Target, a major capsid protein from Bacilli: MKLKQSAIMNRLRGGFSSPQNAAGPNVNINEPQTMLRPHSKRMPVTTFMRDTFFPGFDTFPTKHVLMDFYKNKQRAAPFVAEGARSVNVRRDGFKTQIYTAPFIDINKPYDVDLLQGRLPGENPFNSGVTPEERALVHMQNDYNELDDQITRREEVMVSDLLQSGTVTVTGYIDDTATQVRTDTIDYGFDNLIDLTGSGKWNQATSKKYDDLDEAVSLVRKAGYNPEIAILGQAATRQLLADERFTKQYMDLRFAQFGAINPQLNLQNGNGYAYIGRLTELGIDLYQYIAWYWDDTDEELKPYISPEKVIVGARNIGEMVYGAITQIPEGSDNFVTIEATRVPKVTVNRENDTKKLLLKSRPLPKPFDVDSWAVINT

Starting design, a 63-residue minibinder: SSDEELARQERYARVVLRARKRAKSPDAKKEDEDAFNIAIFDFIANFPGVSVKQLLRLMKRLS

Predicted structure:
């Protein structure tokens, strides 16, 4: 049985893809919606990079996905004499490669005693909740926990791609989960501005506007319109501490917003904050300070390195999902599923145990690797 | 379309309803309870924006 999810989910995502990012909005933590949410003990998952650059998705009928790595040339058509043969326009050079989409398979135990327990964040005197409603909410929370972990991995993959042009896949290669293998997917990214010496942003001699202008120019030369710059924590502080930059180039109305409320935006759990706008370059500046736990290195890591700046167009690619083949519980037959998330429940009747499994094969696919640039400050 | 999405929700909700009725019958077995849990998890995974209360209201309407 094959299921295609991408067309439906692309319609659903289109309605929310930019309201937090495009408007630079702050969610007021005292709004009724926000107050209802503080009853949850889970931190919201940040998806700023994915939602900005890779907001759509598509699914593939196999675990393999096709990727085209190419550089776009903005060709001007030649003139020909009337009646002459037309000019053969050769396709720009690209490589098509087949990748096995990385496999994520995570699970959570589920047992009967949890069905009898009090729901997280519930008022203990709420008499309107039946045992069945409690069980359903608990299972939904378990799904959301699993989904959040996959979503964090997607944000890591997108962030790594945008910063380095590569996605590093690290996974266990043995049954005991004691050995790891690291594979790297290289997208052929070249739009890197690597600042050195007196050009680094921690130096008084740096020319920060010129560096942003160069990044914008790289993206424009590739035929794209840059709309956004995303800055790590150190790059943000160095930019805002430079009065030559802030007074000379930033629109003072937007700079005033950034100076007044940067920490309040971060306290809303978004992980990003609007800094201001460079009107002459046509870009909006955002700080992104968000962290994830890396099980391989056993440490917290930022999604964007503190000294990096990403400049690019919005909507420069999509998430692609390889198909997942599995045997459903209670069946002898394989089923191939084309979806962003593939659930399964397993039951061990000898131990009276159940597991909720969630699987995915995510991979970011940029349409063109020249649609963004990176500054190493 | 929204009509197609609503029809899809109802198809999954009817699977949940049938599994629930089977799991609550006097002669239900462990396999019937497991089928109900599977049907719920499949619904949740396919409709992540639908709250538990919305699912329960939909199931009551389809009953």
């Amino acid at each position: 049985m094959k299921l295609k999810q991408s067309a439906i989910m692309n319609r659903l995502r289109g309605g929310f893809s930019s309201p937090q990012n495009a408007a630079g909005p702050n969610v007021n933590i005292n709004e009724p919606q926000t107050m209802l949410r503080p009853h949850s003990k889970r931190m919201p998952v940040t998806t700023f990079m994915r939602d900005t650059f890779f907001p759509g998705f598509d699914t593939f009928p196999t675990k393999h996905v096709l990727m085209d790595f190419y550089k776009n040339k903005q060709r001007a058509a030649p003139f020909v004499a009337e009646g002459a043969r037309s000019v053969n326009v050769r396709r720009d050079g690209f490589k098509t490669q087949i990748y096995t989409a990385p496999f994520i398979d995570i699970n959570k135990p589920y047992d009967v005693d949890l069905l009898q327990g009090r729901l997280p964040g519930e008022n203990p005197f709420n008499s309107g909740v039946t045992p069945e409603e409690r069980a359903l909410v608990h299972m939904q929370n378990d799904y959301n926990e699993l989904d959040d972990q996959i979503t964090r991995r997607e944000e890591v993959m997108v962030s790594d791609l945008l910063q380095s042009g590569t996605v590093t896949v690290t996974g266990y290669i043995d049954d005991t989960a004691t050995q790891v293998r690291t594979d790297t997917i290289d997208y052929g990214f070249d739009n890197l501005i690597d600042l050195t010496g007196s050009g680094k942003w921690n130096q008084a001699t740096s020319k920060k506007y010129d560096d942003l202008d160069e990044a914008v120019s790289l993206v424009r030369k590739a035929g794209y319109n840059p709309e956004i710059a995303i800055l790590g924590q150190a790059a943000t502080r160095q930019l805002l501490a430079d009065e030559r930059f802030t007074k000379q180039y930033m629109d003072l109305r937007f700079a005033q917003f950034g100076a007044i409320n940067p920490q309040l935006n971060l306290q809303n759990g978004n992980g990003y904050a609007y800094i201001g706008r460079l009107t002459e370059l046509g870009i909006d500046l955002y700080q992104y300070i968000a962290w994830y736990w890396d099980d391989t290195d056993e440490e917290l890591k930022p999604y964007i390195s503190p000294e990096k700046v990403i400049v690019g167009a919005r909507n420069i690619g999509e998430m692609v999902y390889g198909a997942i083949t599995q045997i459903p519980e209670g069946s002898d037959n394989f089923v191939t599923i084309e979806a962003t998330r593939v659930p399964k429940v397993t039951v061990n009747r000898e131990n009276d145990t159940k597991k909720l499994l969630l699987k995915s094969r995510p991979l970011p696919k940029p349409f063109d690797v020249d649609s963004w640039a990176v500054i190493n400050t | 379309s929204s009509d197609e999405e609503l029809a899809r929700q109802e198809r999954y909700a009817r699977v949940v309803l049938r599994a629930r009725k089977r799991a609550k019958s006097p002669d239900a077995k462990k396999e019937d309870e497991d089928a109900f849990n599977i049907a719920i998890f499949d619904f949740i995974a396919n409709f992540p924006g639908v709250s538990v209360k919305q699912l329960l209201r939909l199931m009551k309407r389809l009953s």

The site spans a helical stretch of the target, from E132 to Y143, and strand residues including P343, K344, V345 and L356. Binder helix 2 lies across both, presenting N37, I38, I40, F41, I44 and A45. Helix 3 rests V52 and L56 against target L136, while helix 1 pairs R20 and K24 with target E132.

All structures and binding effects described here are computed predictions, not laboratory measurements. Each mutant is built on the running best, initially the starting design.

## Mutant 1: I44S

The I44S variant is predicted to bind less tightly than the running best. On helix 2, I44 sits against target M139, Q140 and Y143. With serine, the binder cannot be placed reliably, probably because a small polar side chain leaves that surface uncovered. Isoleucine stays.

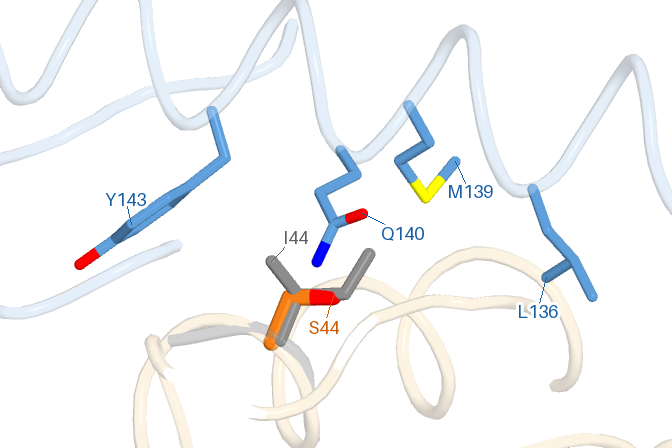
I44S laid onto the earlier pose, with the old side chain gray, the new one orange, and target L136, M139, Q140 and Y143 blue. Only one of the repeated predictions is pictured each time, with dashes for its possible hydrogen bonds; the text follows the consensus of the predictions, so the two can differ.

## Mutant 2: S1D

S1D is expected to leave the binder about equally potent. The N-terminal serine only grazes target R11, and aspartate finds no lasting partner as the pose shifts. The mutation is not kept.

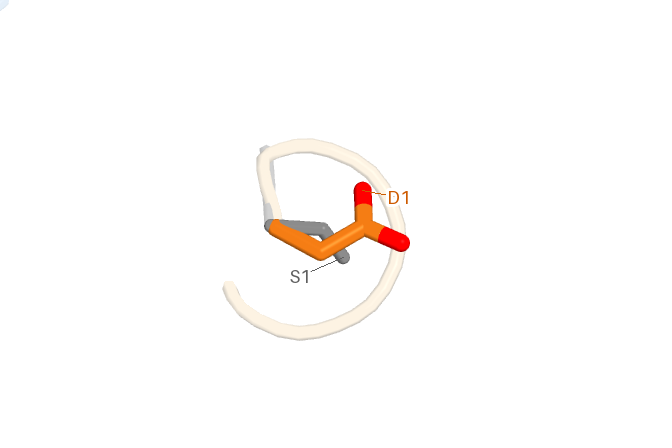
S1D, with the old binder laid onto the new pose and no target residue near enough to draw.

## Mutant 3: I38Q

The computed verdict on I38Q is greatly improved binding. Isoleucine on helix 2 leans on target E329 and V345. In a shifted pose, glutamine lies against target K344 and hydrogen-bonds to the backbone of P343 and V345. Its amide probably satisfies exposed polar groups on the strand, which a hydrocarbon cannot do. This becomes the running best.

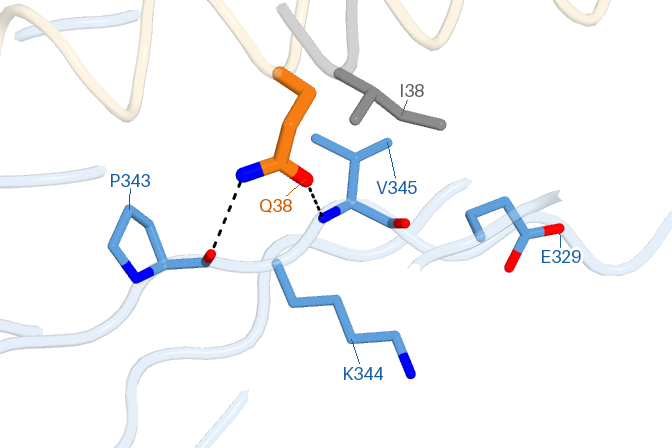
I38Q beside target E329, P343, K344 and V345.

## Mutant 4: I40F

The I40F variant is modelled as binding more tightly than the running best. Phenylalanine keeps this helix 2 position's contacts with target L136 and M139 and adds Q140, so the larger ring plausibly covers the target helix better. Binder F36 also gains target L136, and binder K24 trades target L115 for a salt bridge with E132. I40F is carried forward with I38Q.

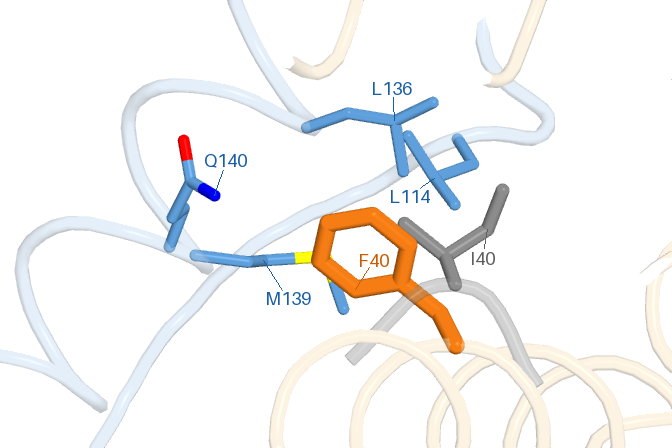
I40F among target L114, L136, M139 and Q140.

## Mutant 5: K24Y

K24Y may leave predicted potency much as it is. On helix 1, lysine's salt bridge to target E132 gives way to a hydrogen bond and packing with the same residue, perhaps an even exchange. The pose shifts, with contacts gained and lost elsewhere. Lysine stays.

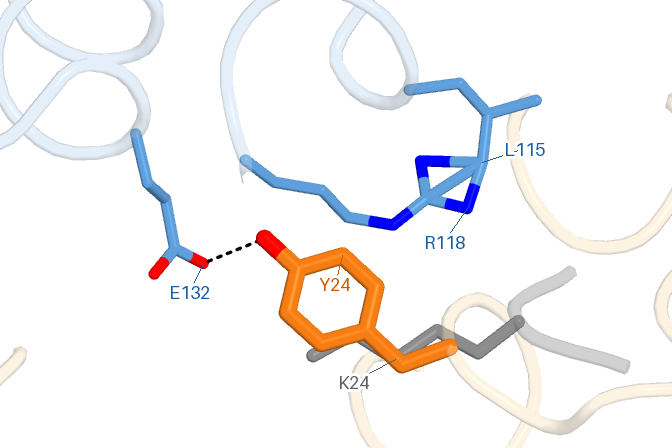
K24Y near target L115, R118 and E132.

## Mutant 6: G49E

The verdict on G49E is essentially unchanged predicted binding. Neither residue at this loop position holds a steady contact with the target, and binder K53 loses target E133 at no apparent cost. Glycine is retained.

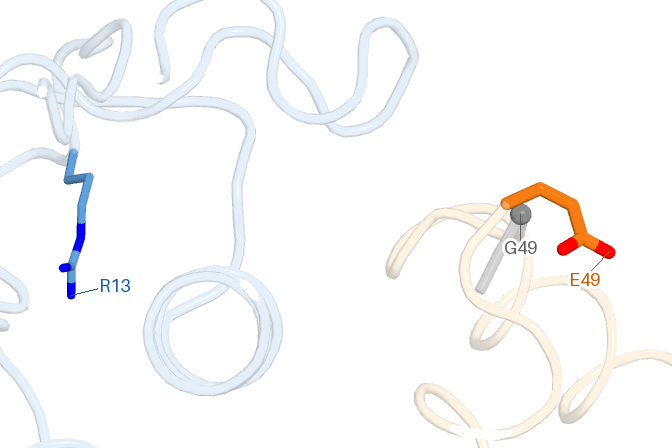
G49E with target R13.

## Mutant 7: N37F

The N37F variant is predicted to bind about as tightly as the running best. On helix 2, asparagine hydrogen-bonds to target Y110 and touches M139. Phenylalanine keeps only M139 in a shifted pose, suggesting that the hydrogen bond is dispensable or that the ring compensates. N37F is set aside.

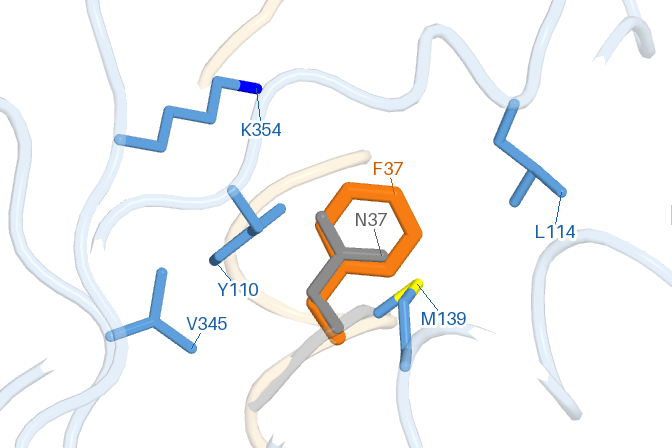
N37F among target Y110, L114, M139, V345 and K354.

## Mutant 8: E33D

E33D is expected to make little difference to potency. Glutamate on helix 2 forms a salt bridge with target K354, hydrogen-bonds to the L114 backbone and touches L115, but sits near the like-charged D113. The shorter aspartate scarcely reaches K354. Reduced repulsion and a new salt bridge from binder D34 to target R349 may offset the losses. Glutamate stays.

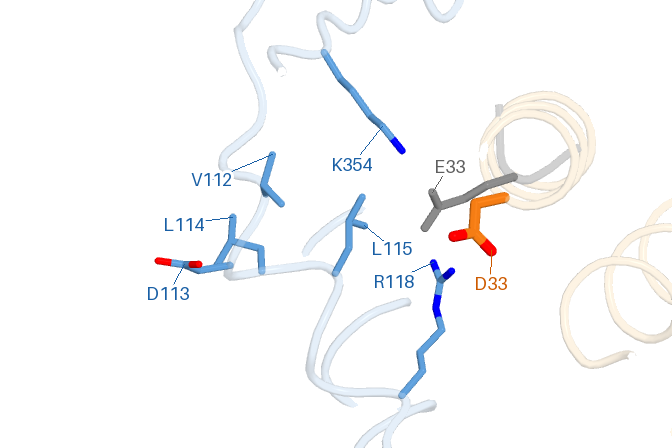
E33D near target D113, L114, L115 and K354.

## Mutant 9: P48W

The modelled verdict on P48W is sharply reduced binding. Proline, in the loop after helix 2, rests on target F16, whereas tryptophan yields no dependable pose. The indole may be too bulky, or the loop may need proline's rigidity. The mutation is dropped.

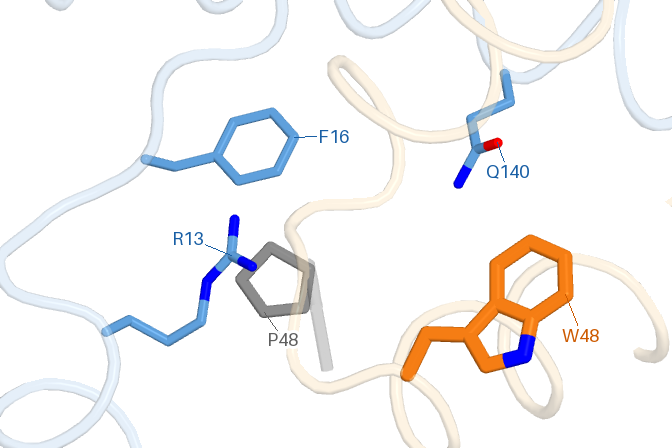
P48W laid onto the earlier pose, with target R13, F16 and Q140.

## Mutant 10: Q38N

The Q38N variant is computed to bind less tightly than the running best. Asparagine keeps the amide but is one methylene shorter. The hydrogen bonds to the backbone of target P343 and V345 disappear, leaving a faint contact with P343 in a shifted pose. Together with I38Q, this suggests that the position needs both polarity and reach. Glutamine stays.

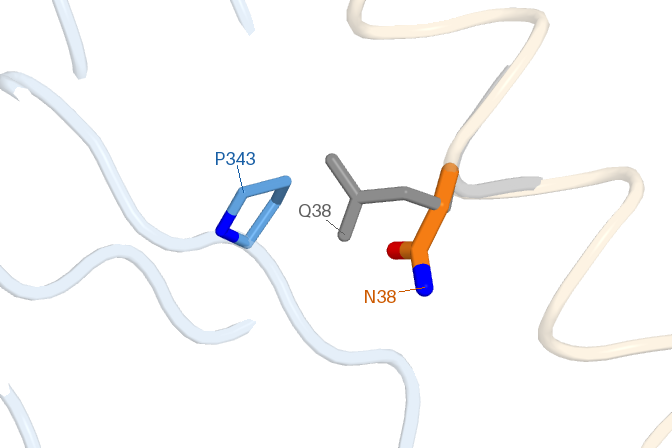
Q38N near target P343, with the old binder laid onto the new pose.

## Mutant 11: F41R

F41R is predicted to render the binder far less potent. From helix 2, F41 fits among target Y110, M139, Y143, P343, V345 and L356. Arginine gives no trustworthy pose, probably because burying a charge in this largely nonpolar pocket is costly. Phenylalanine is retained.

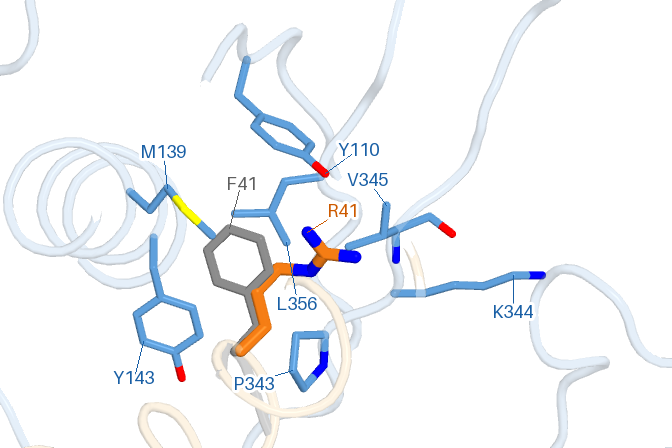
F41R laid onto the earlier pose, among target Y110, M139, Y143, P343, V345 and L356.

## Mutant 12: D42P

The verdict on D42P is reduced predicted binding. Aspartate only brushes target P343 and proline makes no stable contact, so direct contacts explain little. Proline lacks a backbone amide hydrogen and may distort helix 2. Consistent with that, the pose shifts, binder E33 leaves target L115, and binder D34 loses its salt bridge to target K354. Aspartate stays.

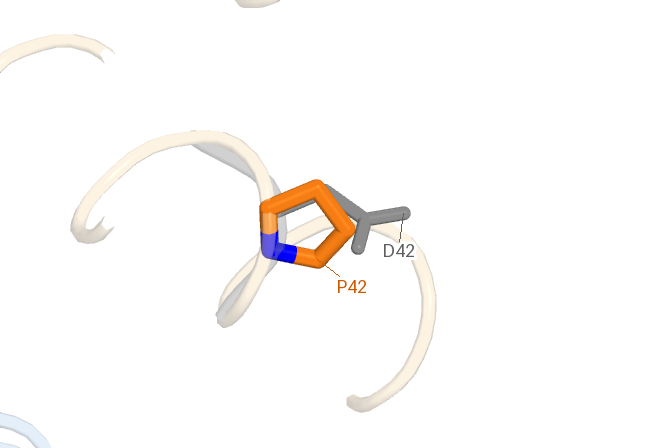
D42P, with the old binder laid onto the new pose and no target residue within drawing range.

## Mutant 13: F41Y

The F41Y variant is expected to bind about as tightly as the running best. Tyrosine touches the same target residues as phenylalanine, although the pose shifts and binder E33 loses contacts. Unlike arginine, it keeps a neutral aromatic ring, which appears to suit the pocket. F41Y is not adopted.

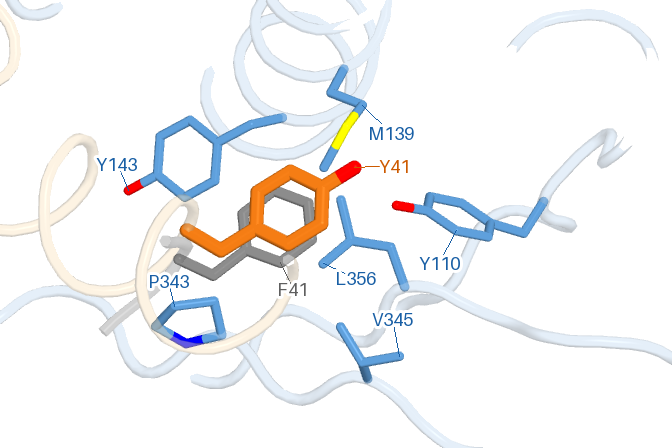
F41Y among target Y110, M139, Y143, P343, V345 and L356.

## Mutant 14: R8W

R8W may leave modelled potency about level. Arginine on helix 1 skims target K4 and Q5. In a shifted pose, tryptophan settles on target L3 and I8, and binder E5 gains target L12 while binder K53 loses target E133. New packing does not always improve a prediction, and arginine stays.

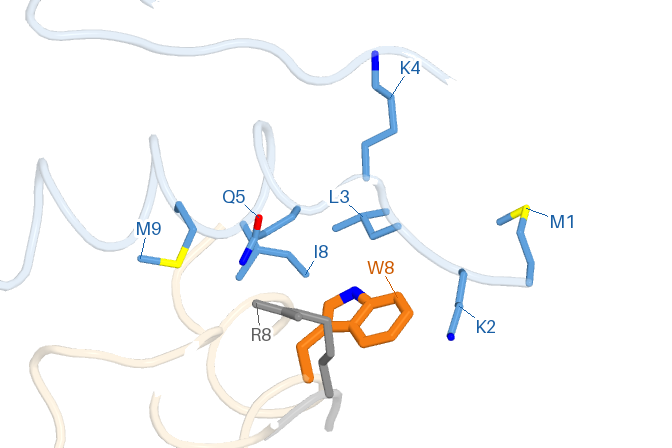
R8W beside target L3, K4, Q5 and I8.

## Mutant 15: Y12F

The computed verdict on Y12F is roughly unchanged binding. The pose shifts, but neither ring on helix 1 engages the target consistently, so removing the hydroxyl presumably costs the interface little. Tyrosine is retained.

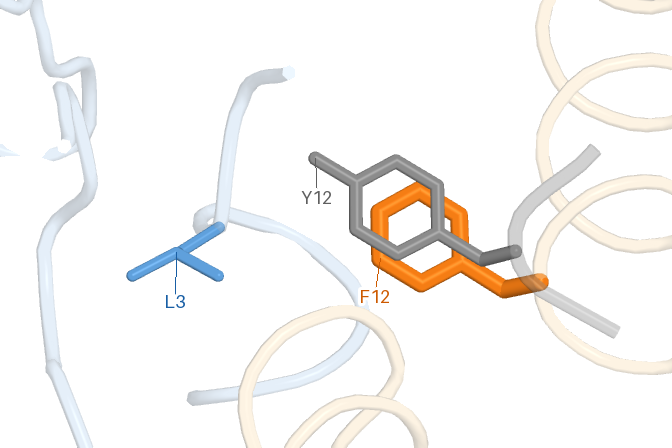
Y12F with target L3.

## Mutant 16: E33W

The E33W variant is predicted to bind far less tightly than the running best. Glutamate's contacts with target L114, L115 and K354 vanish, and the binder adopts a different pose with tryptophan against target T59 and T340. Since aspartate gives up most of those contacts harmlessly, the likelier cause is tryptophan's bulk or the loss of negative charge. The mutation is dropped.

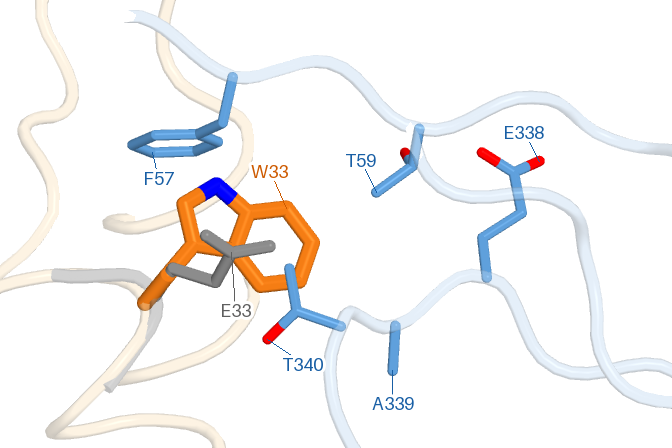
E33W near target T59 and T340, with the old binder laid onto the new pose.

## The design and its interface

The best design overall is I38Q/I40F, predicted to bind far better than the start: SSDEELARQERYARVVLRARKRAKSPDAKKEDEDAFNQAFFDFIANFPGVSVKQLLRLMKRLS

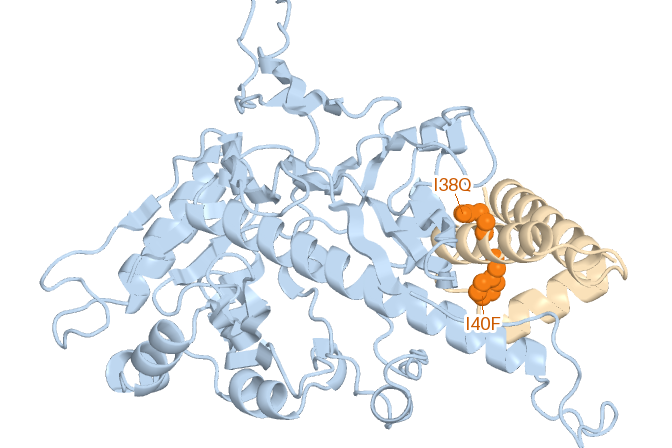
The whole complex, with the target pale blue, the binder pale orange, and the I38Q/I40F side chains as orange spheres.

The predictions favor a binder whose helix 2 offers nonpolar bulk to the target helix and hydrogen bonds to the neighboring strand. That means glutamine at 38 to reach the backbone of target P343 and V345, and phenylalanine at 40 over target L136, M139 and Q140. Binder position 41 takes phenylalanine or tyrosine, 44 favors hydrophobic isoleucine, and 48 favors proline against target F16. Position 33 accepts either acidic residue.

The predictions disfavor a shorter amide at binder position 38, arginine at 41, a small polar residue at 44, proline within the helix at 42, and tryptophan at 33 or 48. The substitutions tried at 1, 8, 12, 24, 37 and 49 barely move predicted binding, so those positions appear to leave more freedom.